The binder covers a patch on an LLM class flavin-dependent oxidoreductase from Mycobacteriales where a helix, a short strand and their neighbouring loops present a mixture of aromatic, aliphatic and charged side chains. The binder is a nanobody, and residues are numbered sequentially along each chain rather than by an antibody scheme. Every structure and every effect on binding described here is computed, not measured.

Target sequence: MAKTSTGLRFPAKVGVWWNSEPWPIREAQAIAKDIEAMGFGSLFMPEGGGKDALIESAAFLAATDRLVVGTGIANIHFRIPLPAETGARTLAALYLGRFVLGLGVSHAPTWSRCSKVRTASR

Starting nanobody: QVQLQESGGGLVQAGGSLRLSCAASGNIDSSYWVGWYRQAPGKEREFVAGIYGDIIRYADSVKGRFTISRDNAKNTVYLQMNSLKPEDTAVYYCAALSFELNERYWGQGTQVTVSS

Co-folded model of the target and the binder:
């Protein structure tokens, strides 16, 4: 896969993958704030149909100051390409260097689970 | 299922010390993030200190004064609080968070009051 360097500004090398879907959005925002306070540099979440991944990303970005937030992954079947692209561009513009769009099918990502320390790398 | 019980709070004069304990009734291993949080009246809960495996983090306001530690044999996490200030007055909560199990547990809290 081609390396993409889009000016992401990770505040720390270690990040978290977390299945936020079962959590009410206000509690998930509080946990995102706690993840940042704990010193993690990034938070990635899945999309299995319980919440819209782009809207939830916006909520996490709004609740945090430096945390990089991304989809790992957004389901390609839940929106056609134009809204996916414009939504991602809107978040990237609003939160410079802090948003990552990962795309795929409705399977859980194969990278580290939220309980494991993960070095941010792209 | 995990239950958390804090102890060790109380009234202490500024400059004094207290040690808080967070005893867990269920198995909490190195895969749990265990943290101390505090909430003063009329304020939002704030992070104080946390431990996850070998990773230890402190809020800037307590660095150098507070020390978090874990005793795995006793299934207990401690917060040693030295050089206490009136602004440290709050209810202190212990929390355990597992991202893998998607669970968060809170204790009932213990009051710390620092008089000037």
């Amino acid at each position: 896969m081609a390396k993409t360097s889009t000016g992401l500004r990770f505040p720390a090398k270690v990040g978290v993958w977390w299945n936020s879907e079962p959590w009410p959005i206000r509690e998930a925002q509080a946990i995102a704030k706690d993840i940042e306070a704990m010193g993690f540099g990034s938070l990635f979440m899945p999309e299995g149909g319980g919440k819209d991944a782009l809207i939830e990303s916006a909520a996490f970005l709004a609740a945090t100051d430096r945390l990089v937030v991304g989809t790992g992954i957004a389901n390609i079947h839940f929106r056609i390409p134009l809204p996916a692209e414009t939504g991602a561009r809107t978040l990237a513009a609003l939160y410079l260097g802090r948003f990552v769009l990962g795309l795929g099918v409705s399977h859980a990502p194969t990278w580290s689970r939220c309980s494991k320390v993960r070095t941010a790398s792209r | 299922q995990v239950q958390l019980q804090e102890s060790g709070g109380g009234l202490v004069q500024a400059g004094g010390s207290l040690r808080l304990s967070c005893a867990a009734s269920g198995n909490i291993d190195s895969s749990y993030w265990v943290g101390w949080y505090r909430q003063a009246p009329g304020k939002e809960r704030e992070f104080v200190a946390g431990i996850y495996g070998d990773i230890i983090r402190y809020a800037d306001s307590v660095k150098g004064r507070f020390t978090i530690s874990r005793d795995n044999a006793k299934n207990t996490v401690y917060l040693q609080m030295n050089s206490l200030k009136p602004e440290d007055t709050a209810v202190y909560y212990c929390a355990a968070l597992s991202f893998e199990l998607n669970e968060r547990y809170w204790g009932q809290g213990t009051q710390v009051t620092v008089s000037s």

At the start, the nanobody's W33, Y37 and F47 rest on target M38, D34 and A37, respectively. In CDR2, Y52 and R57 hydrogen-bond to the target backbone at S115 and M38. In CDR3, F99 lies against target V16, W18, I35 and C114, N102 hydrogen-bonds to target W18, W23 and N19, and R104 forms a salt bridge with target D34. Each round edits the best design so far, called the template.

## Round 1: I55R and L97F

Together, I55R and L97F give a better predicted binder, which becomes the template. In CDR3, L97 only grazes target I31 and M38, whereas F97 packs against W18, W23 and I31, a surface suited to an aromatic ring. In CDR2, I55 has no stable contact, but R55 hydrogen-bonds to the backbone of target G39. Either edit could account for the gain.

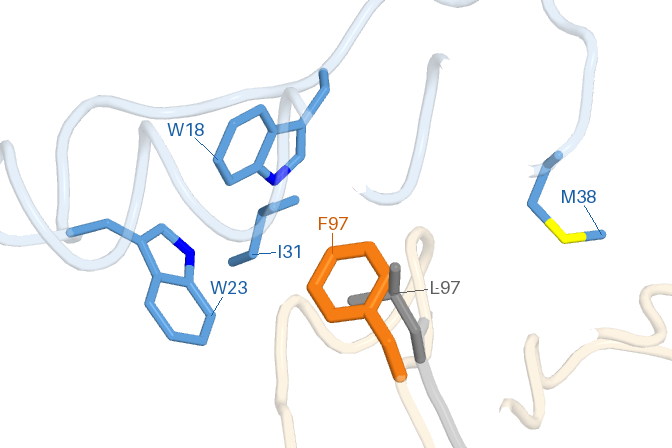
L97F beside target W18, W23, I31 and M38, with the old side chain gray, the new one orange and target residues blue. Only one of the repeated predictions is pictured each time, with dashes for its possible hydrogen bonds; the discussion ignores those that don't recur across predictions.

## Round 2: D54E

D54E leaves predicted binding about the same and is not kept. Neither acidic side chain engages the target steadily from this CDR2 position, and a new contact between binder W33 and target D34 brings no evident benefit.

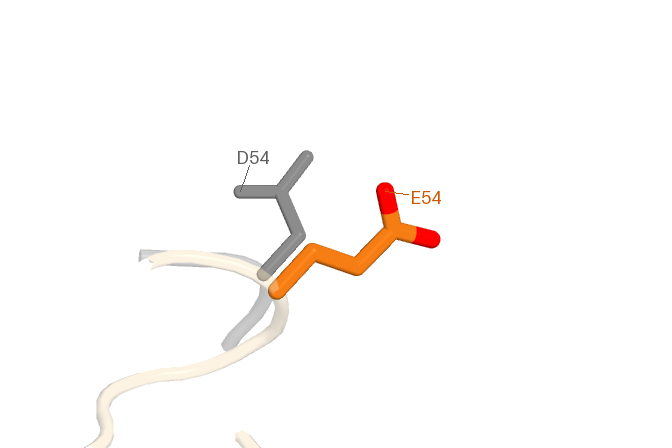
D54E, with the old binder laid onto the new pose and no target residue close enough to draw.

## Round 3: R55M

With R55M, the design is a comparable predicted binder, so the template retains R55. Methionine gives up the hydrogen bond to target G39 and instead lies against V14, G39 and F40. Nonpolar packing may compensate for the lost bond.

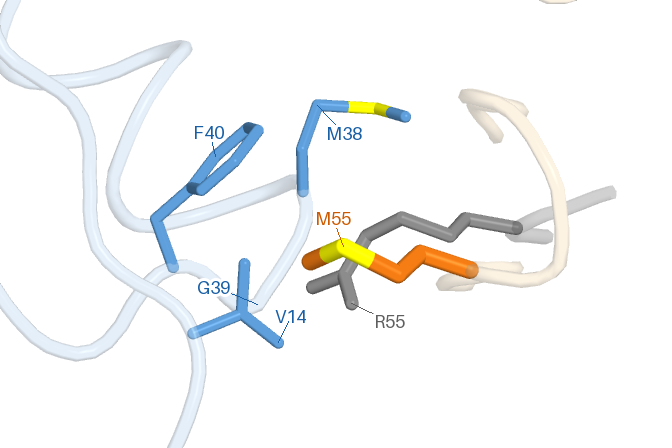
R55M with target V14, M38, G39 and F40.

## Round 4: G50D and R104L

Combining G50D with R104L produces a far poorer predicted binder. In the template, G50 of CDR2 has no stable contact, while R104 rests on target W23 and I31 and pairs with D34. Leucine cannot form that salt bridge, and aspartate adds bulk and charge in place of glycine. The variant cannot be placed reliably, so either explanation is tentative.

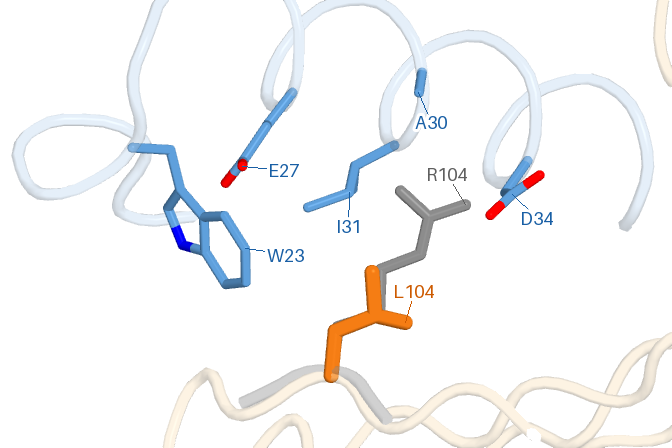
R104L laid onto the earlier pose, with target W23, E27, A30, I31 and D34.

## Round 5: N102I and E103P

The CDR3 edits N102I and E103P make a much poorer predicted binder, with no dependable pose. Isoleucine lacks the amide that lets N102 hydrogen-bond to target W18, W23 and the N19 backbone. Binder E103 only brushes target W23, but proline could distort the loop, so both edits are suspect.

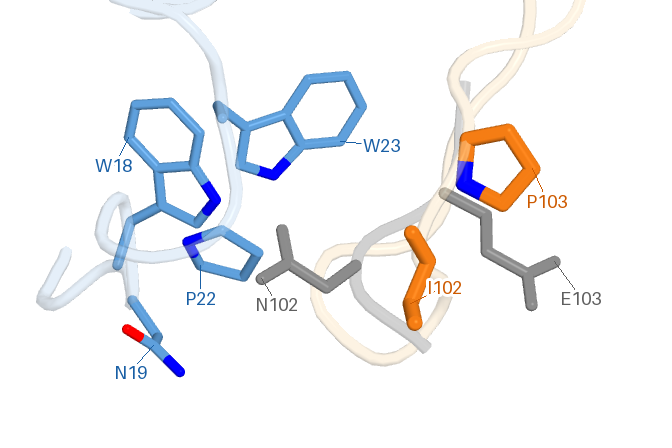
N102I and E103P laid onto the earlier pose, with target W18, N19, P22 and W23.

## Round 6: D54E and E103K

Pairing D54E with E103K yields a better predicted binder, and both edits enter the template. Position 54 still has no stable contact, K103 skims target W23 as the glutamate does, and binder W33 again picks up target D34. Since D54E alone is neutral, the gain probably depends on E103K. The contacts do not explain it, although the charge reversal might suit a helix bearing target E27 and D34.

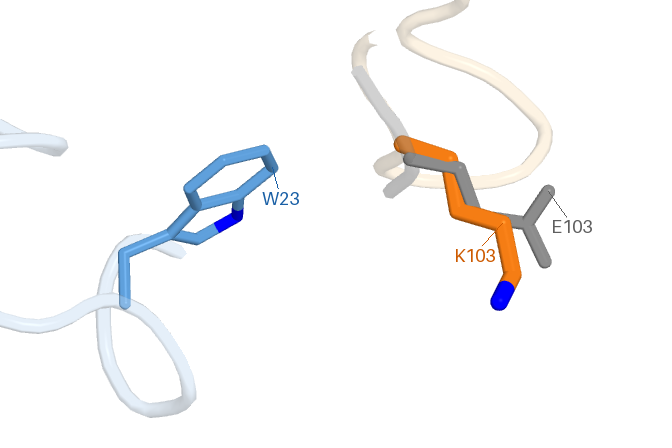
E103K beside target W23.

## Round 7: R104Y

The R104Y variant is a poorer predicted binder. Arginine lies on target W23 and forms a salt bridge with D34, whereas tyrosine lies on I31 and offers D34 a hydrogen bond. Binder W33 also loses target D34, and binder F97 loses target W23. A neutral ring appears to suit this partly acidic site less than a flexible cation.

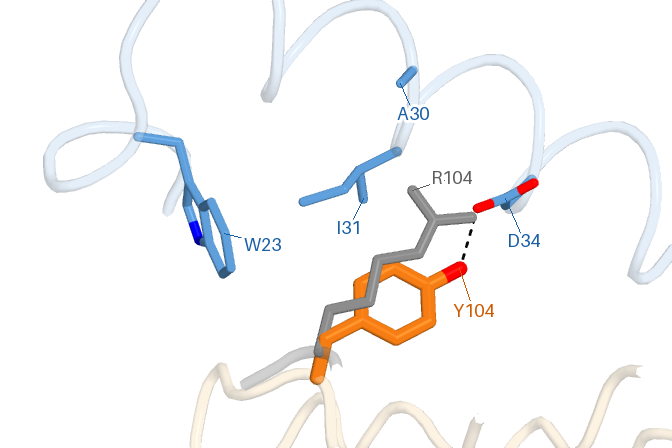
R104Y with target W23, A30, I31 and D34.

## Round 8: Y52P and F97G

Y52P and F97G result in a far poorer predicted binder. Proline preserves the tyrosine's current contacts with target M38 and F40, but glycine loses the ring's packing against target W18, W23 and I31. The pose shifts, separating binder W33 and Y37 from target D34, and binder R104 from target W23. The contacts point toward F97G, though proline may also alter CDR2.

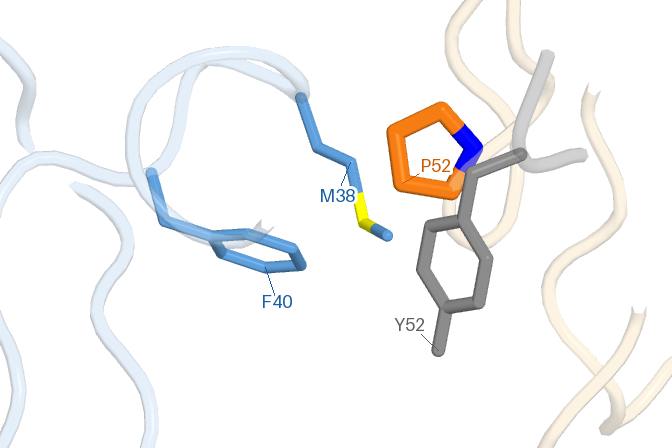
Y52P with target M38 and F40.

## Round 9: Y52D

Y52D gives a similar predicted binder, and the template stands. Aspartate abandons the tyrosine's packing against target M38 and F40, and binder W33 loses target D34. These contacts therefore seem to contribute little.

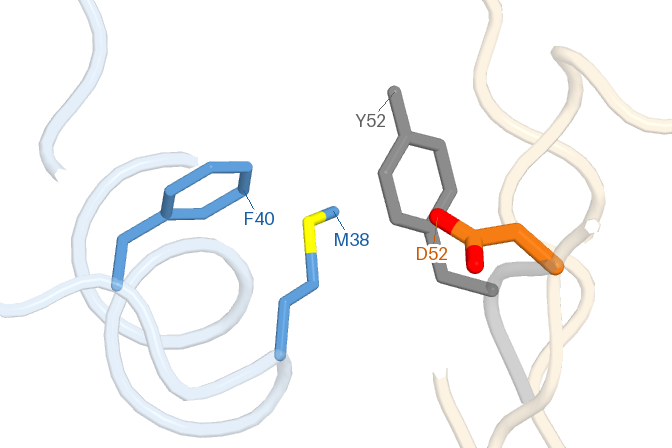
Y52D with target M38 and F40.

## Round 10: R57A and F97V

With R57A and F97V, the nanobody is a much poorer predicted binder. Alanine keeps the arginine's contact with target M38 but loses A37, while valine loses target W18 and W23 and scarcely reaches I31. New contacts elsewhere, including a salt bridge from binder R104 to target E27, apparently cannot offset the smaller side chains.

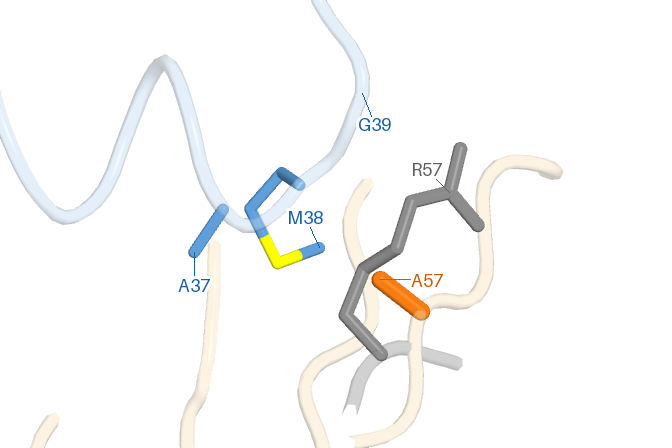
R57A with target A37, M38 and G39.

## Round 11: R55K and F97I

R55K together with F97I makes a far poorer predicted binder. Lysine keeps the positive charge and, like arginine, touches the target only lightly around M38 and G39. Isoleucine makes no lasting contact where phenylalanine covers target W18, W23 and I31. This is the likelier cause, suggesting that hydrophobicity alone is insufficient at position 97.

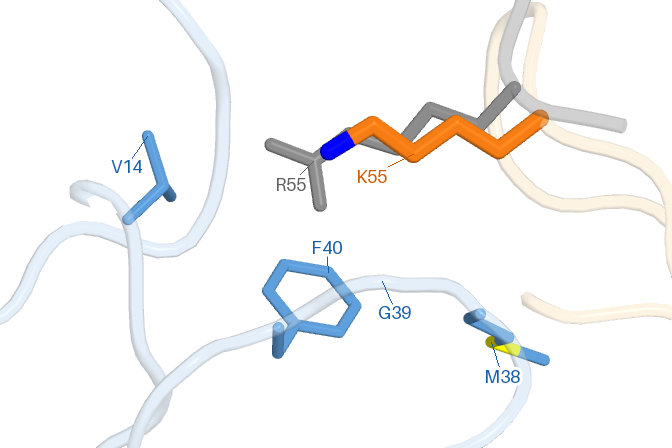
R55K with target V14, M38, G39 and F40.

## Round 12: R55Y and R104D

The design carrying R55Y and R104D is a much poorer predicted binder and has no reliable pose. Binder R55 makes only glancing contacts, whereas R104 rests on target W23 and pairs with D34. Aspartate would replace that attraction with repulsion, although its effect cannot be separated from the tyrosine's.

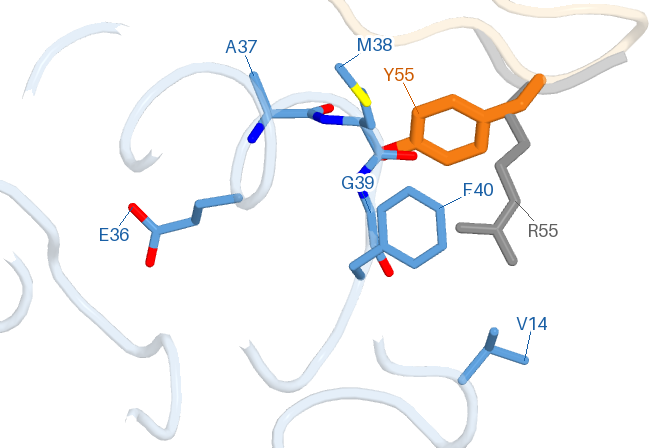
R55Y laid onto the earlier pose, with target V14, E36, A37, M38, G39 and F40.

## Round 13: F99I

F99I produces a better predicted binder and is carried forward. Isoleucine retains the ring's contacts with target V16, W18, M38 and F40 but loses I35. Binder F97 trades target W23 for M38, while binder Y37 and F47 cease packing against target D34 and A37. The smaller, branched side chain may seat CDR3 more comfortably, but the contacts alone do not account for the gain.

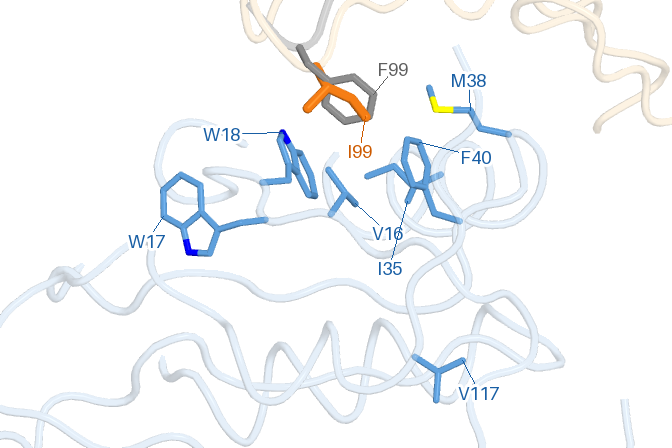
F99I with target residues including V16, W18, I35, M38 and F40.

## Round 14: W33R and N102Y

Introducing W33R and N102Y gives a far poorer predicted binder whose placement is uncertain. In the template, W33 of CDR1 covers target D34, A37 and M38, and N102 bonds to target W18, W23 and the N19 backbone. Arginine brings charge to a partly nonpolar surface, and tyrosine is probably too large to reproduce the asparagine's bonds. Either could be responsible.

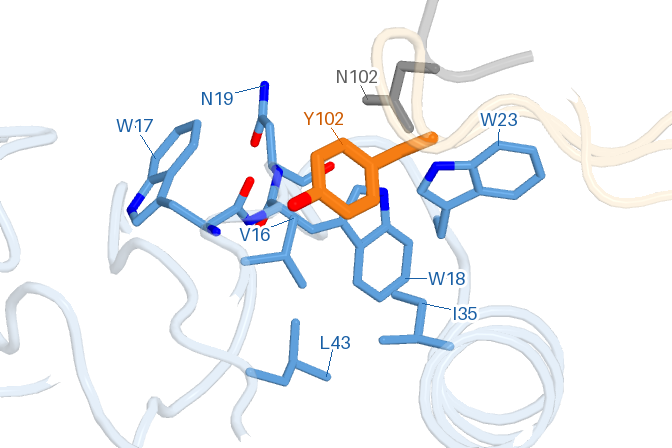
N102Y laid onto the earlier pose, with target residues including W18, N19 and W23.

## Round 15: Y52F and R104N

Y52F and R104N leave the nanobody a much poorer predicted binder, without a trustworthy pose. Binder Y52 lies on target M38 and F40, and its earlier tolerance of aspartate casts suspicion on R104N. In this template R104 packs against target W23 and I31 without the salt bridge, so the shorter reach of asparagine may matter as well as its lack of charge.

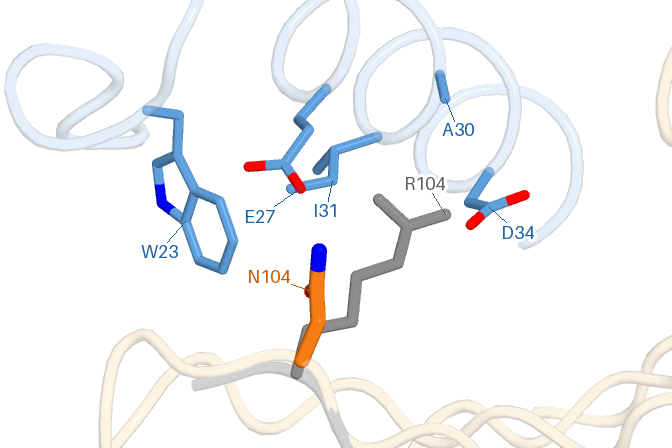
R104N laid onto the earlier pose, with target W23, E27, A30, I31 and D34.

## Round 16: F97A

On its own, F97A makes a far poorer predicted binder. It removes the ring that lies against target W18, I31 and M38, and no convincing pose remains. This single edit supports the inference that losing F97 contributes to the declines with glycine, valine and isoleucine.

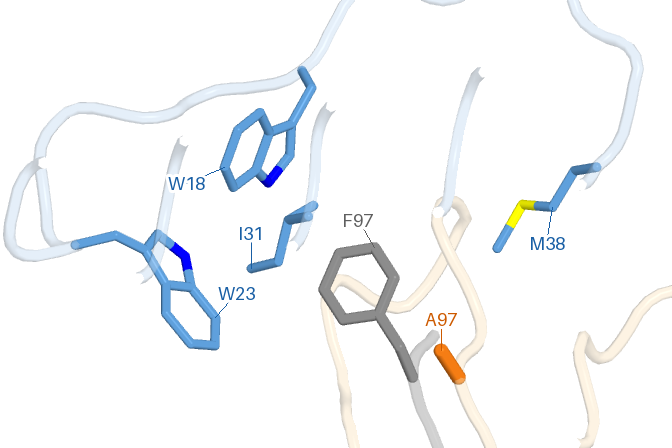
F97A with target W18, W23, I31 and M38.

## What the predictions favor

The best design is the template from round 13, carrying D54E, I55R, L97F, F99I and E103K. It is a far better predicted binder than the starting nanobody, and its interface is modelled with moderate confidence.

Final nanobody: QVQLQESGGGLVQAGGSLRLSCAASGNIDSSYWVGWYRQAPGKEREFVAGIYGERIRYADSVKGRFTISRDNAKNTVYLQMNSLKPEDTAVYYCAAFSIELNKRYWGQGTQVTVSS

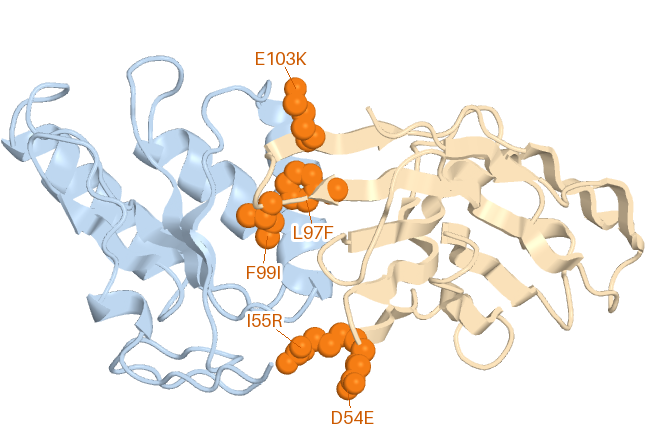
The final complex, with the target pale blue, the binder pale orange and side chains that differ from the start as orange spheres.

The predictions favor an interface carried by CDR3, with an aromatic ring at position 97 against target W18 and I31, and a hydrophobic side chain at 99, preferably isoleucine over phenylalanine, against target V16, W18, M38 and F40. Position 104 is best served by a long, positive arginine near target W23, I31 and D34, and lysine appears preferable to glutamate at 103. The small hydrogen-bonding N102 and the helix-packing W33 and R57 of the binder seem worth keeping, although each is changed only alongside another edit.

Binder positions 52, 54 and 55 tolerate the single edits tried. The changes to avoid, by these predictions, are small or aliphatic residues at 97, neutral or acidic residues at 104 and, less certainly, bulky replacements at 102 or proline at 103.